# Annotated walk-through: an antibody Fv on a TrmH family methyltransferase

The target is a TrmH family tRNA/rRNA methyltransferase from Candidatus Ornithobacterium hominis, possibly one domain of it. The binder is an antibody Fv, a heavy and a light variable domain. Both chains are numbered sequentially from their first residue.

Target sequence: MIRFSQIYTKIEEMLHQLNHEEIRIKEKEFEIILVLCNIEKTQNVGMILRSAVISGVAEVYTMGESNYPTHKLKKISRNAENFLSLKKNSIESLEENFPREKFTWAALEYTDESSAIENFKALKNILLFVGNEKRGIPEEILNKTDVHLHLEMYGNISSYNVAVATSIALYQLRL

Starting design: VH: QVQLKQSGPGLVQPGGSLSITCTVSGFSHDHFNVHWVRQSPGKGLEWLGVIYHNGNTDYNTPFTSRLSINKDNSKSQVFFKMNSLQSNDTAIYYCARNRSGSHRYLTYWGQGTLVTVSA VL: DIQMTQSPVILSVSPGERVSFSCRASQSVSDDLHWYQQRTNGSPRLLIKYATELHSGIPSRFSGSGSGTDFTLSINSVESEDIADYYCQQTDELPSTFGAGTKLELK

The starting design sits on target loops 109–115 and 134–138 and the start of the helix that follows. Heavy CDR-H3 does most of the work: Arg97 and Arg99 form salt bridges with target acids Asp112, Glu113 and Glu139, while Ser100 and Gly101 hydrogen-bond around Glu109 and Tyr110. In CDR-H1, Phe27 packs on Asp112 and His31 on Tyr110. The light chain gathers around target Arg135, with Asp31 and Asp32 in salt bridges and Tyr50 packed on it. One awkward spot is heavy Arg104, which lies near target Lys134, a like charge.

Structures and binding effects here are all computed from models, and no experiment has tested them.

## Heavy H31K, heavy R104Y, light D92E

Heavy H31K and R104Y with light D92E on the target: probable impairment, and a large one. The best design so far stays as it is. Heavy His31 had hydrogen-bonded to and packed on target Tyr110, heavy Arg104 sat near Lys134, and light Asp92 only grazed Lys134. The mutant's modelled placement is too uncertain to read new contacts. Removing the Arg104 clash of charges looks harmless on paper, so the contacts do not explain the drop.

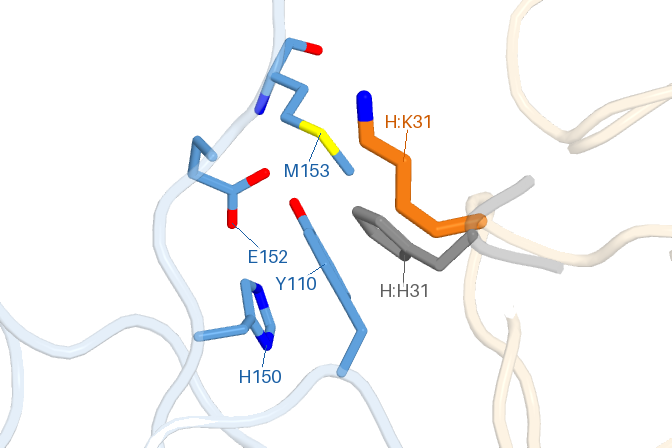
Heavy H31K laid onto the earlier design's pose, old side chain gray, new one orange, and target Tyr110, His150, Glu152 and Met153 blue. Only one of the repeated predictions is pictured each time, with dashes for its possible hydrogen bonds; some don't hold up in repeat predictions, and the text doesn't count them.

## Heavy N56Y, light Y50E

Change: heavy N56Y and light Y50E. Predicted effect on the binder's hold on the target: looser. Neither edit is kept. Heavy Asn56, in CDR-H2, made only slight contact with target Asn156, whereas light Tyr50 packed on Arg135. A glutamate facing an arginine sounds attractive, yet the model finds no dependable arrangement, and the contacts cannot say which edit costs more.

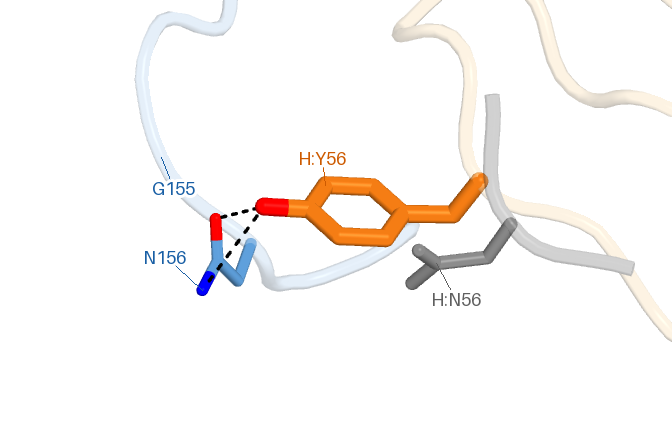
Heavy N56Y beside target Gly155 and Asn156.

## Heavy S102L, light Y50R

Benchmarked against the best design so far, the heavy S102L, light Y50R mutant ranks far lower for predicted binding, and it is set aside. Heavy Ser102 lightly touched target Glu109, Lys134, Arg135 and Gly136. Light Tyr50 packed on Arg135. No trustworthy new contacts emerge, but an arginine placed opposite Arg135 probably adds charge repulsion. The share due to Leu102 is unknown.

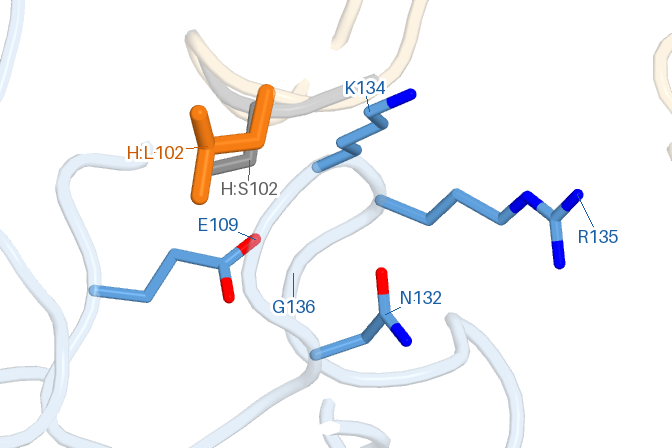
Heavy S102L with target Glu109, Asn132, Lys134, Arg135 and Gly136.

## Heavy Y105F, light D31F, light Y50A

Heavy Y105F with light D31F and Y50A on the target: probable impairment, again large. The starting design remains the best so far. Heavy Tyr105 was only brushing target Glu139, but light Asp31 held a salt bridge with Arg135 and light Tyr50 packed on it. The mutant's pose is unreliable. A likely reason for the loss is that phenylalanine has no charge to pair with Arg135, though the three edits are not separated.

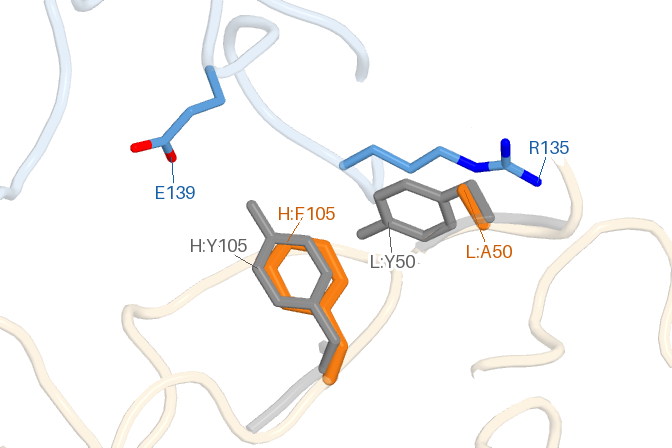
Heavy Y105F and light Y50A laid onto the earlier design's pose, with target Arg135 and Glu139.

## Heavy G101L, heavy H103F

Change: heavy G101L and H103F. Predicted effect on the hold: much tighter. Both edits are carried forward in a new best design so far. Leu101 keeps the backbone-to-backbone hydrogen bond with target Tyr110 and now packs on it too. Phe103 gives up His103's hydrogen bond to the backbone of Ile137 but packs on Glu139 and Leu142. The added nonpolar surface probably helps, with credit shared between the two. Elsewhere, heavy Ser28 gains a hydrogen bond to the backbone of Ser114, and Arg104 no longer crowds Lys134.

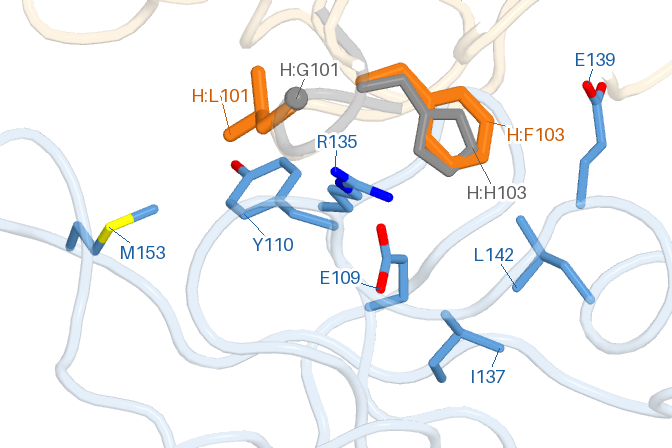
Heavy H103F and G101L with target Glu109, Tyr110, Arg135, Ile137, Glu139, Leu142 and Met153.

## Heavy H29F, heavy L101D, heavy Y108W

Benchmarked against the best design so far, the heavy H29F, L101D, Y108W mutant ranks far lower for predicted binding and is dropped. His29, in CDR-H1, had packed on target Tyr110 and Thr111 and hydrogen-bonded to Ser114 and the backbone of Thr111. Phe29 holds nothing steadily, plausibly because its side chain cannot hydrogen-bond. Asp101 keeps Leu101's contacts with Tyr110, and Trp108 touches Asp112 as faintly as Tyr108 did. Heavy Phe27 also loses its packing on Asp112.

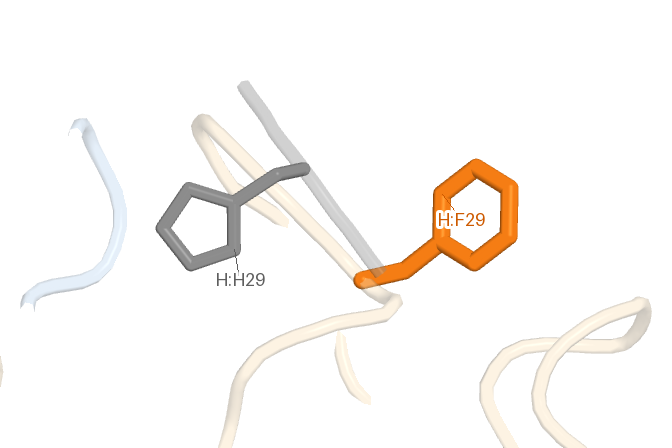
Heavy H29F, with the old binder laid onto the new pose and no target residue close enough to be drawn.

## Heavy H31K, heavy T107N

Heavy H31K and T107N on the target: probable wash. The best design so far keeps His31 and Thr107. Lys31 packs on target Tyr110 much as His31 does, and Asn107 picks up a hydrogen bond to Glu139 where Thr107 had no steady contact. Against that, heavy His29 trades its hydrogen bond to Ser114 for packing on Asp112. Those changes may roughly cancel.

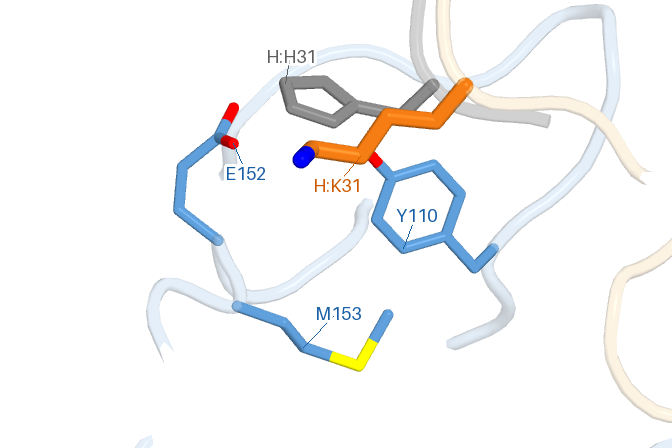
Heavy H31K with target Tyr110, Glu152 and Met153.

## Heavy S28P, heavy Y105R

Change: heavy S28P and Y105R. Predicted effect on the hold: much looser. Neither is retained. Ser28 had hydrogen-bonded to target Asp112 backbone to backbone, used its side chain to reach the backbones of Asp112 and Ser114, and packed on Glu113. Proline has no hydroxyl to replace those side-chain bonds, a likely cost. Tyr105 had hydrogen-bonded to Glu139; arginine has a suitable charge for that acid, but the pose is too uncertain to show whether they meet.

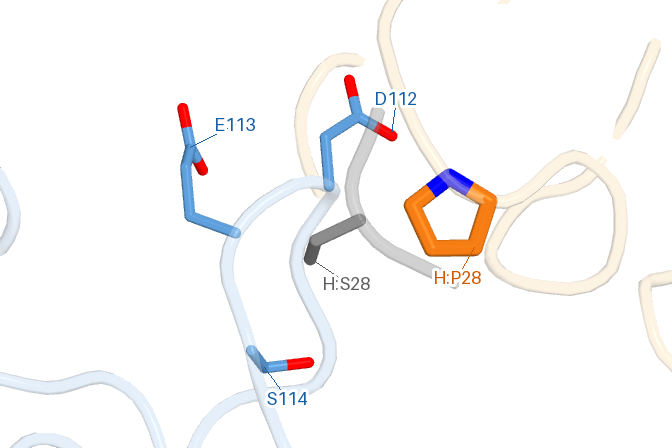
Heavy S28P laid onto the earlier design's pose, with target Asp112, Glu113 and Ser114.

## Heavy F27W, heavy S28V, heavy S102D

Benchmarked against the best design so far, the heavy F27W, S28V, S102D mutant ranks far lower for predicted binding, so nothing changes. Trp27 only skims target Asp112, where Phe27 packed. Val28 packs on Asp112 but loses all of Ser28's hydrogen bonds. Asp102 replaces Ser102's hydrogen bond to Glu109 with a like charge close by. That repulsion is one probable cause among three edits.

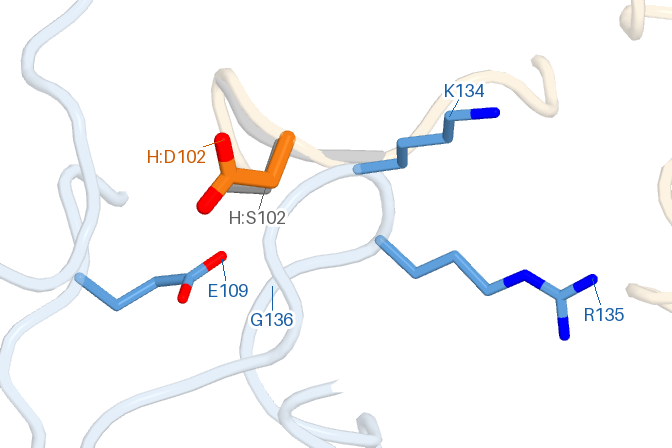
Heavy S102D with target Glu109, Lys134, Arg135 and Gly136.

## Light D31W, light Y50V

Light D31W and Y50V on the target: probable impairment. The best design so far stands. Trp31 packs on target Arg135 but cannot form Asp31's salt bridge, and Val50 still packs there in place of Tyr50. Losing the opposite charge is a reasonable explanation. On the heavy chain, Ser28 also loses its bond to the backbone of Ser114, and Arg104 again nears Lys134.

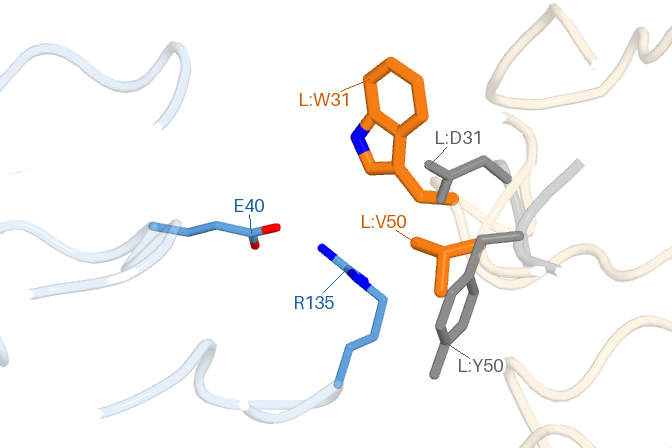
Light D31W and Y50V with target Glu40 and Arg135.

## Heavy F103Y, light S30T

Change: heavy F103Y and light S30T. Predicted effect on the hold: tighter. Both are carried forward in a new best design so far. Tyr103 keeps Phe103's packing on target Glu139 and Leu142 and adds a side-chain hydrogen bond to the backbone of Ile137. Having both ring and hydroxyl probably suits this mixed spot. Light Thr30 touches Arg135 as slightly as Ser30 did, so its contribution is unclear.

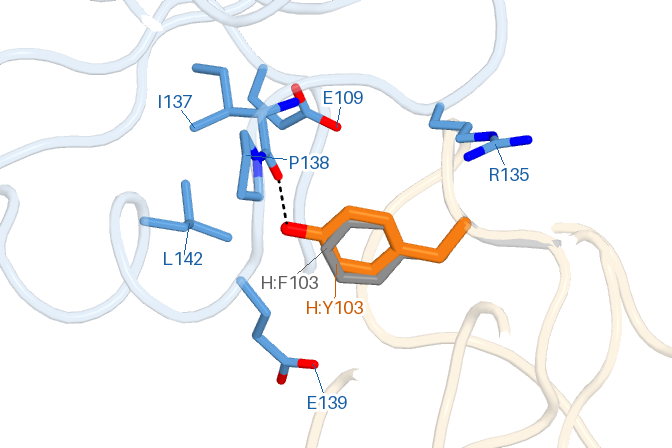
Heavy F103Y with target Glu109, Arg135, Ile137, Pro138, Glu139 and Leu142.

## Heavy Y103H, light D32P, light Y50A

Benchmarked against the best design so far, the heavy Y103H, light D32P, Y50A mutant ranks far lower for predicted binding and goes no further. His103 keeps the bond to the backbone of target Ile137 and the packing on Glu139, but loses Leu142. Light Pro32 gives up Asp32's salt bridges with Lys134 and Arg135, and Ala50 has no steady contact. Lost charge pairing is a likely contributor.

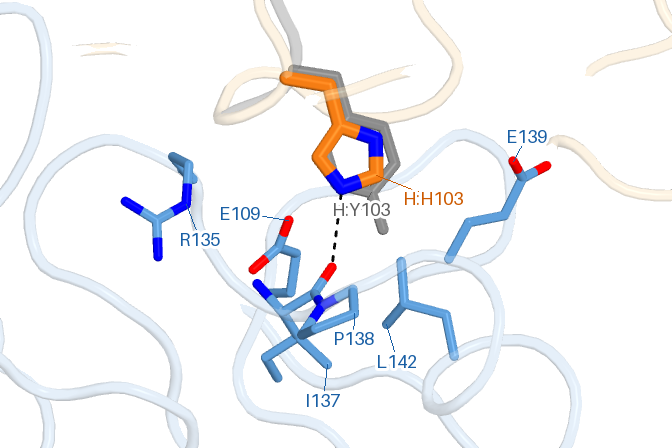
Heavy Y103H with target Glu109, Arg135, Ile137, Pro138, Glu139 and Leu142.

## Heavy Y103Q, light L54M, light S56W

Heavy Y103Q with light L54M and S56W on the target: probable impairment, and a severe one. Tyr103, Leu54 and Ser56 stay. Glutamine is polar but lacks the ring that packed on target Glu139 and Leu142, which may matter. Light Leu54 had no steady contact and Ser56 only a faint one with Asn143. The mutant's pose is too doubtful to apportion the loss.

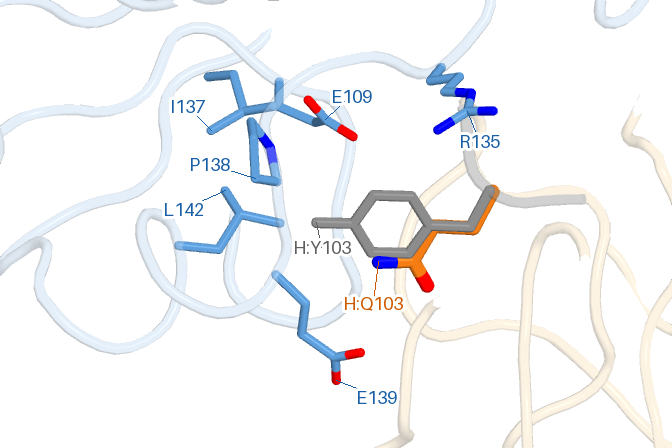
Heavy Y103Q with target Glu109, Arg135, Ile137, Pro138, Glu139 and Leu142.

## Heavy F27H, heavy Y105N, heavy Y108D

Change: heavy F27H, Y105N and Y108D. Predicted effect on the hold: much looser. All three are discarded. His27 meets target Asp112 and Glu113 only weakly, Asn105 loses Tyr105's hydrogen bond to Glu139, and Asp108 loses Tyr108's light touch on Asp112. Ser28's hydrogen bonds with Asp112 vanish as well. The smaller Asn105 perhaps falls short of Glu139, but no single edit can be blamed.

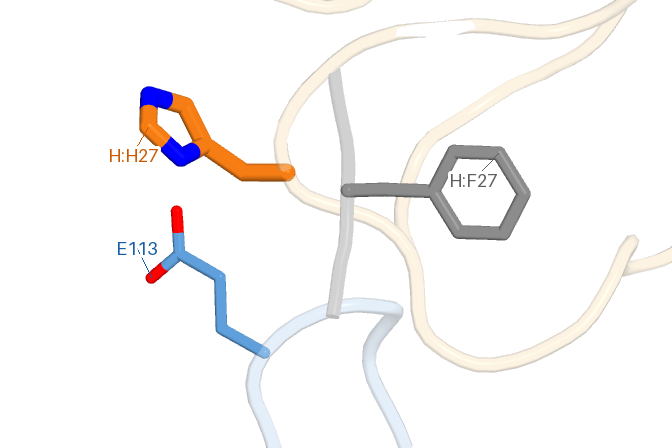
Heavy F27H, with the old binder laid onto the new pose and target Glu113 drawn.

## Heavy S28K, light D32E

Benchmarked against the best design so far, the heavy S28K, light D32E mutant ranks about equally for predicted binding, and the best design keeps Ser28 and Asp32. Lys28 retains the backbone-to-backbone bond with target Asp112, packs on Glu113 and hydrogen-bonds to Ser115. Light Glu32 holds its salt bridge with Arg135 but loses the one with Lys134. Gain and loss may offset each other.

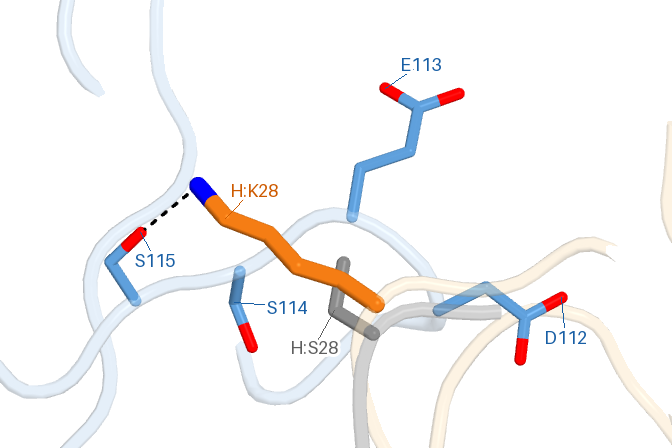
Heavy S28K with target Asp112, Glu113, Ser114 and Ser115.

## Heavy S28K, heavy H29N, heavy H31K

Heavy S28K, H29N and H31K on the target: probable improvement. All three join the best design so far. Lys28 again packs on target Glu113 and bonds to Ser115. Asn29 keeps His29's hydrogen bonds to Ser114 and the backbone of Thr111, and adds packing and a backbone-to-backbone bond with Asp112. Lys31 only grazes Tyr110 and Glu152. Positive charge near these acids probably helps, although heavy His53 loses its bond to the backbone of Ser158 and Arg99 its salt bridge with Glu113.

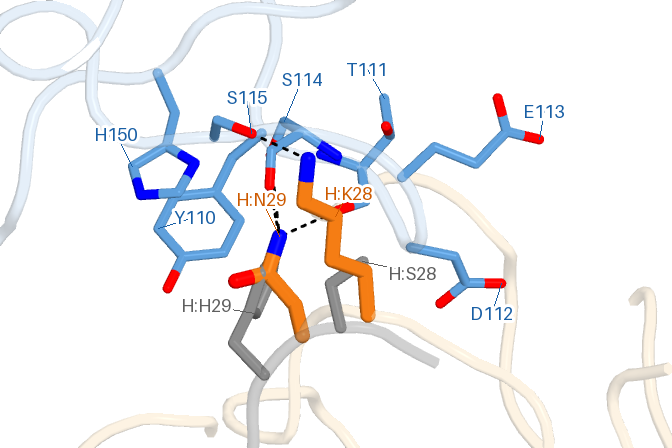
Heavy H29N and S28K with target Tyr110, Thr111, Asp112, Glu113, Ser114, Ser115 and His150.

## The final design

This last mutant is the overall best, predicted to bind far better than the start. It carries heavy S28K, H29N, H31K, G101L and H103Y, plus light S30T.

Final design: VH: QVQLKQSGPGLVQPGGSLSITCTVSGFKNDKFNVHWVRQSPGKGLEWLGVIYHNGNTDYNTPFTSRLSINKDNSKSQVFFKMNSLQSNDTAIYYCARNRSLSYRYLTYWGQGTLVTVSA VL: DIQMTQSPVILSVSPGERVSFSCRASQSVTDDLHWYQQRTNGSPRLLIKYATELHSGIPSRFSGSGSGTDFTLSINSVESEDIADYYCQQTDELPSTFGAGTKLELK

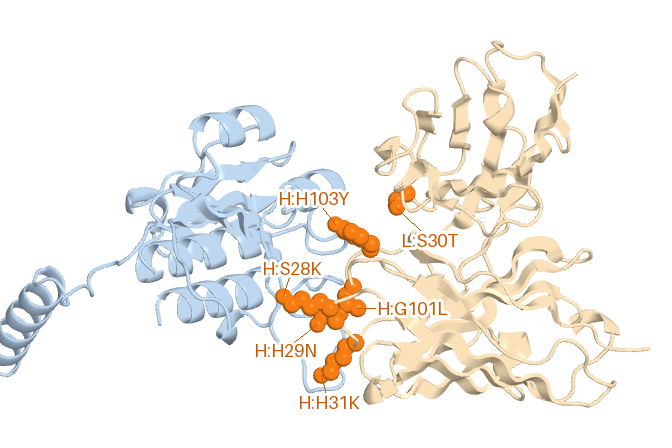
The whole final complex, target pale blue and binder pale orange, with side chains that differ from the start as orange spheres.

## What this target wants from a binder

The predictions favor a heavy chain that lines target residues 109–115 with hydrogen bonds and positive charge. Arg97 and Arg99 pair with acids there and at Glu139. At 28, serine or lysine serves, while proline and valine appear only in losing mutants. At 29, a side chain that hydrogen-bonds, asparagine or histidine, looks better than phenylalanine. Lysine at 31 depends on its companions: it appears in a poor, a neutral and a favorable mutant.

In CDR-H3, leucine at 101 offers nonpolar packing on Tyr110, and tyrosine at 103 combines a ring with a hydrogen bond. Phenylalanine there is a useful step, while histidine and glutamine fare badly in company. Keep Phe27 and Tyr105, since every replacement tried sits in a losing combination, and avoid an acid at 102, near Glu109.

On the light chain, Arg135 favors acids at 31 and 32 and tyrosine at 50. Glutamate is tolerated at 32, but all substitutes at 50 come in weaker mutants. Because nearly every edit traveled with others, these are leanings to test one at a time.